The target was a YlbF family regulator from Eubacteriales, and the sequence used may represent one domain of the protein. The site considered here was mostly helical, with a short stretch of loop, and presented a mixture of hydrophobic, amide and charged side chains.

Target sequence: MRQVINESKQLNEHIRASEEYRTYLRTKQALLENEELSRHLQEFRAKNYELQNRQGVNPYDEMIELTREYDELLHNSVVSDFLQAEQQICKLLQRVFDSIAEGLEFDYINE

Starting binder, a nanobody (VHH): QVQLQESGGGLVQAGGSLKLSCTASGLLLFIKLMGWFRQIARKKREFVASINLKSGTINYLDSVKGRFIISRDDAKNTLYLQMNSLKPEDTAVYYCAAALNIYGPLSPNWYDYWGQGTQVTVSS

This is the structural model for those sequences.
Amino acid sequence: MRQVINESKQLNEHIRASEEYRTYLRTKQALLENEELSRHLQEFRAKNYELQNRQGVNPYDEMIELTREYDELLHNSVVSDFLQAEQQICKLLQRVFDSIAEGLEFDYINE
Amino acid sequence: QVQLQESGGGLVQAGGSLKLSCTASGLLLFIKLMGWFRQIARKKREFVASINLKSGTINYLDSVKGRFIISRDDAKNTLYLQMNSLKPEDTAVYYCAAALNIYGPLSPNWYDYWGQGTQVTVSS
Repeated sequence: MRQVINESKQLNEHIRASEEYRTYLRTKQALLENEELSRHLQEFRAKNYELQNRQGVNPYDEMIELTREYDELLHNSVVSDFLQAEQQICKLLQRVFDSIAEGLEFDYINE
Repeated sequence: QVQLQESGGGLVQAGGSLKLSCTASGLLLFIKLMGWFRQIARKKREFVASINLKSGTINYLDSVKGRFIISRDDAKNTLYLQMNSLKPEDTAVYYCAAALNIYGPLSPNWYDYWGQGTQVTVSS
């Protein structure tokens, strides 16, 4: 048990040193230094989360309107760089978990 | 690795129906969205339908609303697109896609995994 935990801590160190994580931190810092962009992106995320978690079917018109409302924000270079960096760190983590689970004889994990 | 494989495409006369399938394999724990996109040669991929895997929230492109039905079978890790009342303008390569986030279900840029596509051809 202790050896596995120590190796997992080393993996965490490697993830933190990765280009994906360092880019995420750099783009996040650039975004946070612009208080208006940060506030605007937070507003978008809250509205987007609410629409994505609504019960029922087909909030398409509301998603179109949200996209139009925030189009300029989402194409701002500082915001776009951050969101793409966040996407890339998520992909790295998915690959890490794929590697951890490879070859283990368990039932599939459902969400 | 997450892999997506489409099937069910083909040639059909206008007014006909097809059912597309997309089987997902690999560790799916972090997949938040799945959807269908379509592409006419050399044009941008067009959103068709999406489903949020946690909430069940569904989006449809307006031009397919009422004709296409997205559904899923979690036991088989399979996403479906039932396409009814097909029109020649529905002719395209249809792609299954999956996303690790929920930022923009309508934009192909936010989808992280893609299948190879299946051709749907609707003759007049």

Residues are numbered sequentially along each chain rather than by an antibody convention, and the nanobody's three binding loops are called CDR1, CDR2 and CDR3. All structures and binding effects described here were inferred by computation, and none was observed experimentally. Each design was built from the best one so far, termed the reference, and compared with it.

## Design 1: Ile58

With threonine in place of Ile58 in CDR2, predicted affinity rose. The starting nanobody could not be placed reliably on the target, whereas this one could, with Thr58 just grazing target Val57, Asn58 and Pro59. A smaller, more polar side chain may have suited this edge of the site, although such light contact did not explain the gain. This design became the reference.

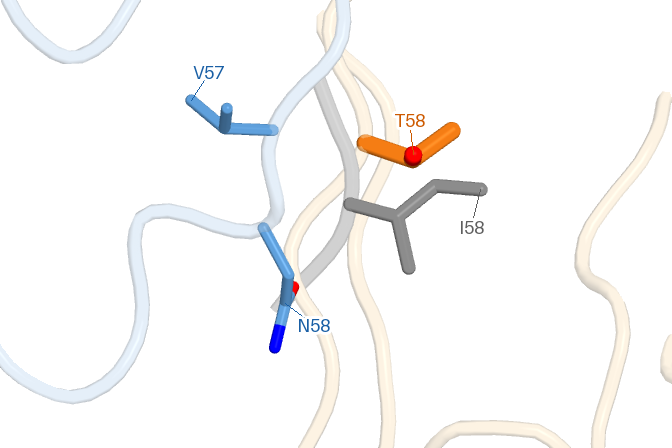
Threonine (orange) in place of binder Ile58 (gray), with target Val57 and Asn58 in blue. Here and below, any dashes link polar atoms that lie close in one sampled model; some don't hold up in repeat predictions, and the text doesn't count them.

## Design 2: Asn52

Valine in place of Asn52 in CDR2 gave weaker predicted binding. The asparagine had only brushed target Gln52, and the mutant had no dependable docking arrangement to compare with it. The contacts therefore left the cause open, and the mutation was not retained.

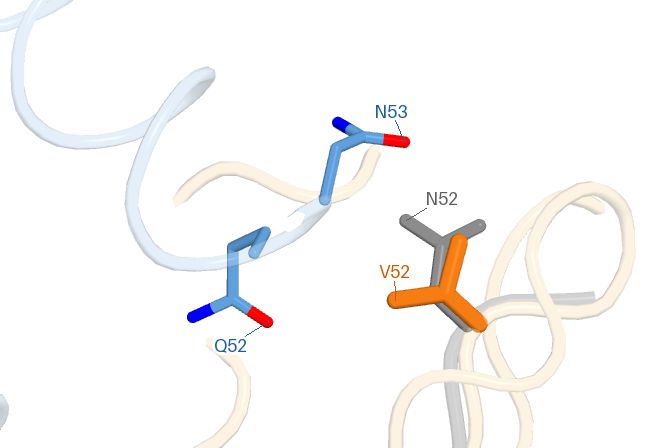
Valine in place of binder Asn52, with target Gln52 and Asn53.

## Design 3: Phe30

Asparagine in place of Phe30 in CDR1 left predicted affinity about the same. The phenylalanine had rested against target Leu93, Gln94 and Phe97, with a hydrogen bond from its backbone to Gln94. Asparagine kept the Phe97 contact and bonded to Gln94 through its side chain, while binder Thr57 and Leu100 gained packing against target Pro59 and Gln94, respectively. Gains and losses appeared to balance, and the reference stood.

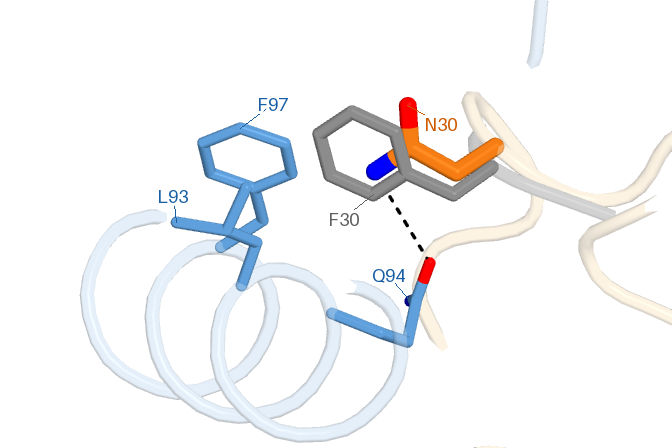
Asparagine in place of binder Phe30, with target Leu93, Gln94 and Phe97.

## Design 4: Tyr103

With glycine in place of Tyr103 in CDR3, predicted affinity fell steeply. The tyrosine had lain against target Arg45, Leu83 and Glu86, forming hydrogen bonds to Arg45 and Glu86 and, through its backbone, to Asn48. Without it, no convincing complex was modelled. Glycine removes both the ring and the hydroxyl and also loosens the backbone, so the result suggested that Tyr103 was an anchor. It was kept.

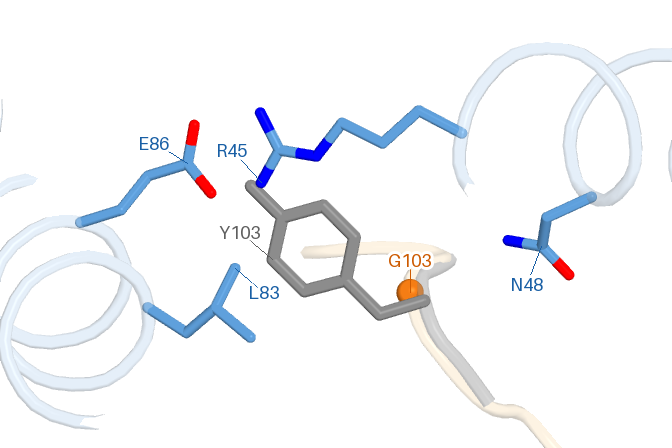
Glycine in place of binder Tyr103, with target Arg45, Asn48, Leu83 and Glu86.

## Design 5: Asp112

Tryptophan in place of Asp112 in CDR3 was far inferior by the score. The aspartate had formed a hydrogen bond with target Gln87, and the mutant could not be positioned reliably. A bulky indole cannot accept hydrogen bonds as a carboxylate does, and it may also have crowded the interface. The reference was unchanged.

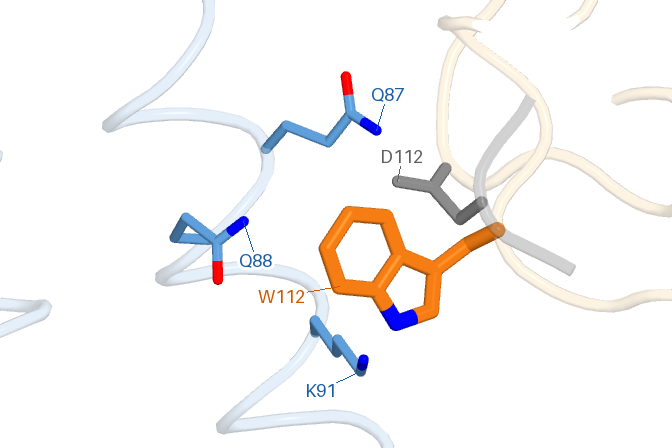
Tryptophan in place of binder Asp112, with target Gln87, Gln88 and Lys91.

## Design 6: Gly104 and Tyr111

Isoleucine in place of Gly104 and tryptophan in place of Tyr111, both in CDR3, together made predicted binding stronger. Neither original residue had touched the target consistently, but Ile104 now packed against target Leu74 and Trp111 lightly met target Gln87.

Elsewhere, binder Asn52 gained a hydrogen bond to the backbone of target Gln52, the backbone of binder Ser55 bonded to target Gln55, and binder Leu100 took over from Phe30 in packing against target Gln94. Binder Tyr103 lost its contacts with target Arg45. The new aliphatic contact at position 104 was a plausible contributor, but the effects of the two mutations could not be separated. Both were carried forward.

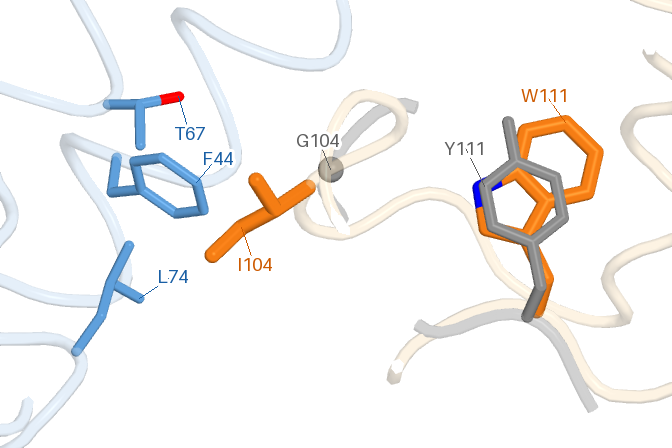
Isoleucine in place of binder Gly104 and tryptophan in place of binder Tyr111, with target Phe44, Thr67 and Leu74.

## Design 7: Leu106

Arginine in place of Leu106 in CDR3 made predicted binding much weaker. The leucine had sat on a hydrophobic patch formed by target Tyr60, Met63 and Ile64, and the arginine variant had no well-defined binding mode. Burying a long, charged side chain on this surface was probably costly. Leucine stayed.

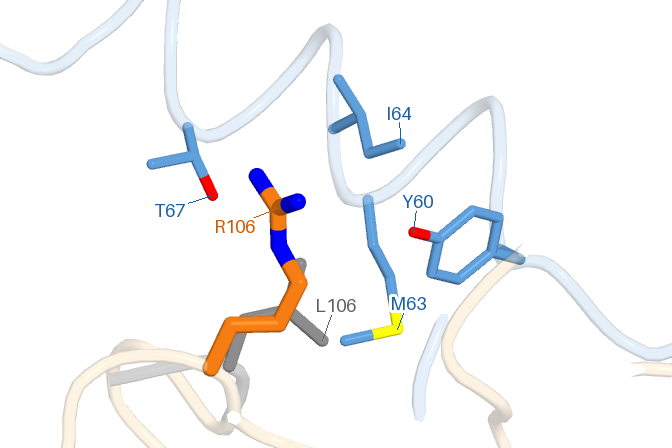
Arginine in place of binder Leu106, with target Tyr60, Met63, Ile64 and Thr67.

## Design 8: Leu27 and Asp112

With tyrosine in place of Leu27 in CDR1 and leucine in place of Asp112 in CDR3, predicted affinity fell. Residue 27 kept its backbone hydrogen bond to target Gln94 and exchanged packing against Phe97 for packing against Asp98, Ala101 and Ile109, adding hydrogen bonds to the first two. Binder Phe30 gained contacts with target Leu93 and Gln94, while binder Leu100 lost its own with Gln94.

Leu112 lay against target Gln87 but lacked the aspartate's hydrogen bond to it and its contact with target Lys91. Since both designs that made position 112 hydrophobic fared poorly, losing the carboxylate was a likely cause, although Tyr27 may have contributed. Neither mutation was kept.

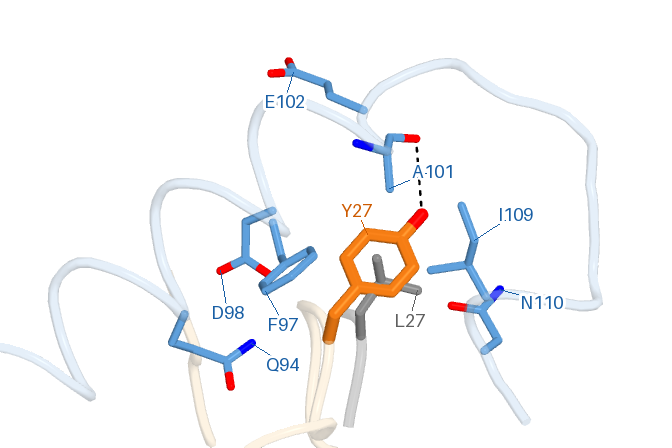
Tyrosine in place of binder Leu27, with target residues including Gln94, Phe97, Asp98, Ala101 and Ile109.

## Design 9: Ser55 and Leu106

Glycine in place of Ser55 in CDR2, combined with valine in place of Leu106 in CDR3, was about equal to the reference by the score. The serine had contacted target Gln52, Asn53 and Gln55, whereas glycine only grazed Gln55, and binder Thr57 lost contacts with target Gln52 and Arg54. Valine still covered target Tyr60, Met63 and Ile64, and binder Ile104 gained a contact with target Thr67. The hydrophobic patch thus seemed to tolerate a smaller aliphatic residue, although the mutations might have offset each other. Neither was adopted.

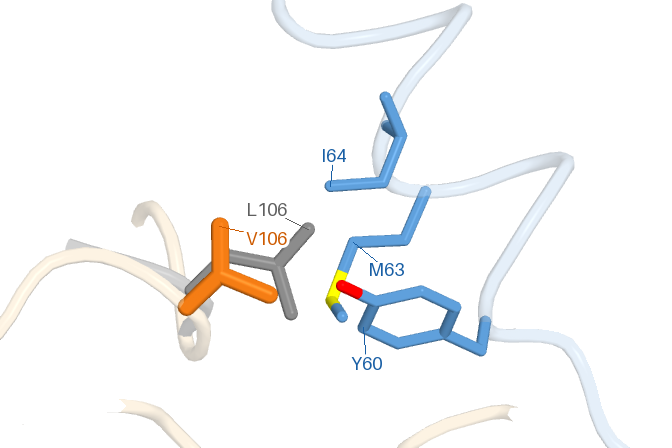
Valine in place of binder Leu106, with target Tyr60, Met63 and Ile64.

## Design 10: Ile104

Tyrosine in place of Ile104 in CDR3 was inferior by the score. The side chain's packing partner changed from target Leu74 to Thr67. Binder Tyr103 lost its backbone hydrogen bond to target Asn48, and binder Asp112 its contact with target Lys91, although binder Phe30 gained contacts with target Leu93 and Gln94. The larger ring may have disturbed the seating of CDR3, and isoleucine was retained.

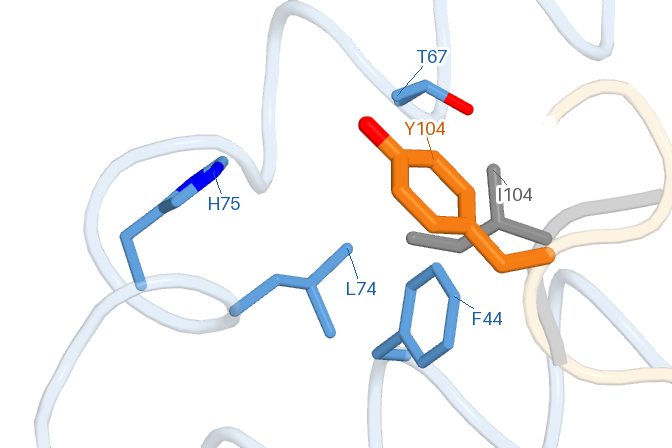
Tyrosine in place of binder Ile104, with target Phe44, Thr67, Leu74 and His75.

## Design 11: Phe30

Asparagine in place of Phe30, now on a reference carrying Ile104 and Trp111, raised predicted affinity. In this background the phenylalanine had contacted only target Phe97. Asparagine preserved that contact and added a hydrogen bond to target Gln94. Binder Pro105 also gained packing against target Gln52, while binder Gln1 and Leu100 lost contacts with target Asp98 and Cys90, respectively.

The same mutation had been neutral in design 3, perhaps because phenylalanine then had more contacts to give up. This time Asn30 entered the reference.

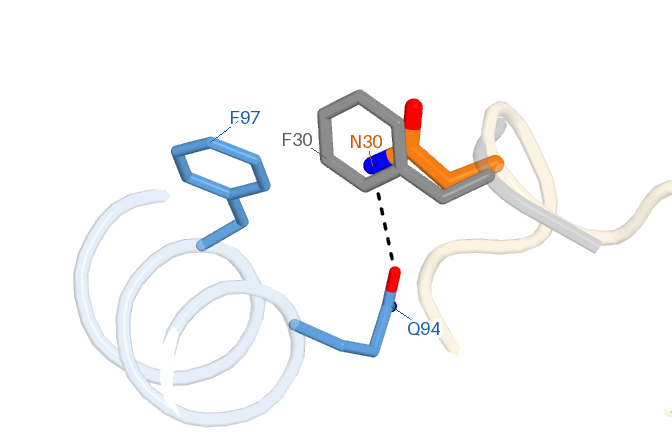
Asparagine in place of binder Phe30, with target Gln94 and Phe97.

## Design 12: Leu33

With valine in place of Leu33 in CDR1, predicted binding was weaker. The leucine had just reached target Gln52, and the shorter valine made no lasting contact. Binder Ser55 and Thr57 lost their hydrogen bonds to the backbone of that glutamine, although the backbone of binder Ile102 gained one to the same residue. Leu33 may have acted indirectly by supporting CDR2, and it was kept.

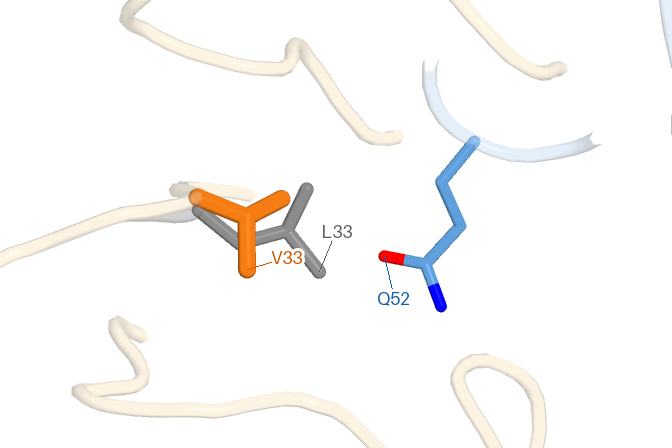
Valine in place of binder Leu33, with target Gln52.

## Design 13: Pro105

Leucine in place of Pro105 in CDR3 lowered predicted affinity. The proline had nestled against target Gln52 and Met63, whereas leucine, despite its greater size, had no persistent partner on the target. The rigid proline ring probably helped shape the loop to this surface, and it remained in the reference.

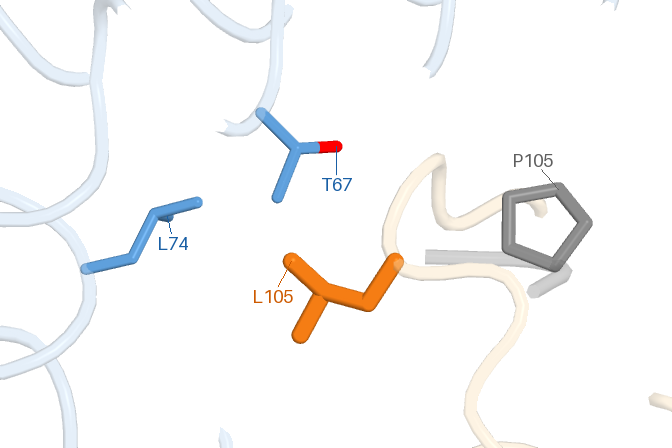
Leucine in place of binder Pro105, with the previous binder superimposed on the new pose and target Thr67 and Leu74 drawn.

## Design 14: Asn52 and Asn101

The design with valine in place of Asn52 in CDR2 and glutamate in place of Asn101 in CDR3 was superior by the score. At position 52, a hydrogen bond to the backbone of target Gln52 gave way to packing against that residue. Asn101 had only skimmed target Cys90, whereas the longer glutamate formed a hydrogen bond with target Tyr49, whose hydroxyl is a good donor to a carboxylate.

Binder Ser55 traded its earlier contacts for a hydrogen bond to target Asn53, and binder Leu100 and Tyr103 gained packing against target Cys90 and Gln87, respectively. Valine alone had been unfavorable in design 2, which hinted at a contribution from Glu101, but the background had since changed and glutamate was never tested alone. Both mutations were carried forward.

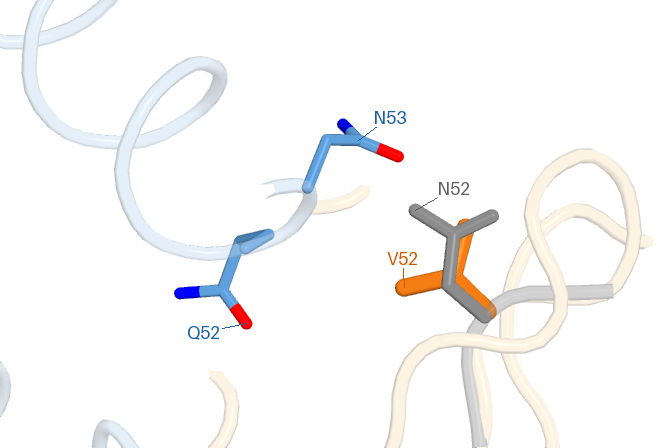
Valine in place of binder Asn52, with target Gln52 and Asn53.

## Design 15: Val52 and Trp110

With tyrosine in place of Val52 in CDR2 and serine in place of Trp110 in CDR3, predicted affinity fell sharply. The tryptophan had spanned target Leu83, Gln84 and Gln87, of which serine retained only a faint contact with Gln87. Tyr52 extended its packing from target Gln52 to Asn53, while binder Ser55 lost its hydrogen bond to that asparagine and the backbone of binder Leu27 gained one to target Asp98. Removal of the broad indole surface was a likely cause, but crowding by Tyr52 could not be excluded. Both mutations were discarded.

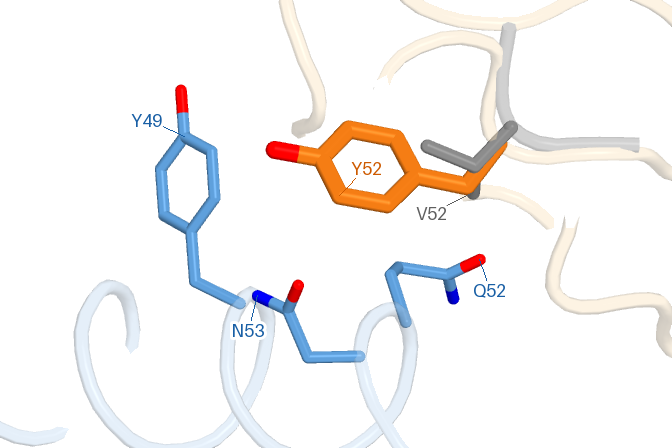
Tyrosine in place of binder Val52, with target Tyr49, Gln52 and Asn53.

## Design 16: Asn109

Aspartate in place of Asn109 in CDR3 weakened predicted binding. A marginal contact with target Gln87 disappeared. In CDR1, Asn30 lost a hydrogen bond to target Gln94 and Leu29 gained packing against target Phe97. The local contacts offered little explanation, though the added charge may have shifted the loop. The reference kept Asn109.

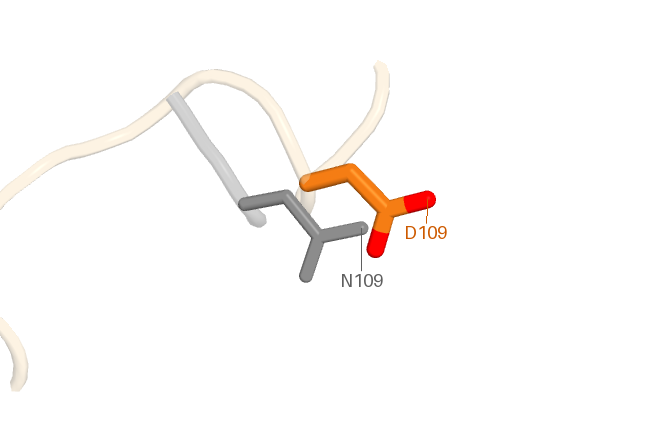
Aspartate in place of binder Asn109, with no target residue near enough to be drawn.

## Design 17: Asn30

Phenylalanine in place of Asn30, restoring the original CDR1 residue, was inferior by the score. Packing against target Phe97 persisted, but the side-chain and backbone hydrogen bonds to target Gln94 were lost, as was the bond between binder Glu101 and target Tyr49. In agreement with design 11, this suggested that an amide suited the position better than a ring in the later backgrounds. Asn30 was retained.

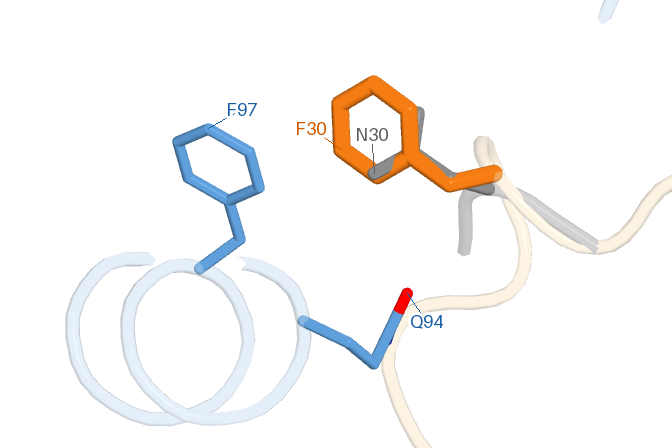
Phenylalanine in place of binder Asn30, with target Gln94 and Phe97.

## The best design and the preferences of the site

Design 14 was the best overall and far superior to the starting nanobody by the score, although its interface was predicted with only moderate confidence. It differed from the start in carrying Asn30, Val52, Thr58, Glu101, Ile104 and Trp111.

Final sequence: QVQLQESGGGLVQAGGSLKLSCTASGLLLNIKLMGWFRQIARKKREFVASIVLKSGTTNYLDSVKGRFIISRDDAKNTLYLQMNSLKPEDTAVYYCAAALEIYIPLSPNWWDYWGQGTQVTVSS

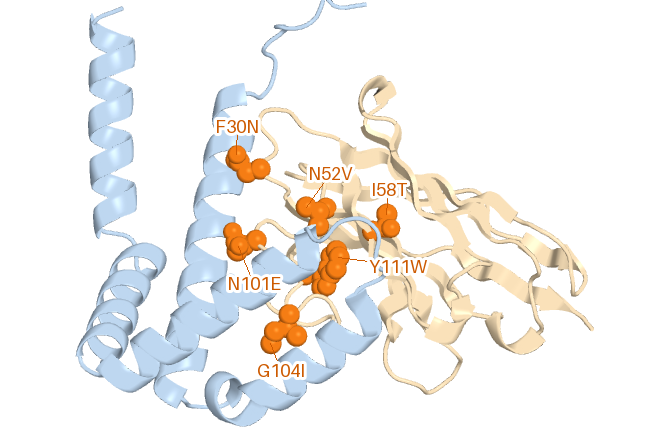
The whole final complex, with the target in pale blue, the binder in pale orange and the side chains that differ from the start as orange spheres.

The predictions favored an interface carried mainly by CDR3. Its apparent anchors were a tyrosine at 103, which packed around target Leu83 and Gln87 and bonded to Glu86, an aliphatic residue at 106 on the patch around target Tyr60 and Met63, and an aspartate at 112 bonded to target Gln87. Isoleucine at 104, against target Leu74, and proline at 105 were also preferred. Tryptophan at 110, across target Leu83, Gln84 and Gln87, and glutamate at 101, facing target Tyr49, were supported only by paired mutations, as were Val52 and Trp111.

Outside CDR3, the predictions favored threonine at 58 and, in the later backgrounds, asparagine at 30 as a partner for target Gln94. CDR2 lay along target Gln52 and Asn53. Binder Phe47, Asn59, Leu61 and Asp62 gathered around target Tyr60, but were not varied.

The predictions argued against removing the ring at 103, placing arginine at 106, making 112 hydrophobic or enlarging 104 to tyrosine. They also disfavored seemingly conservative mutations at Leu33 and Asn109, so a residue with little direct contact was not necessarily free to change.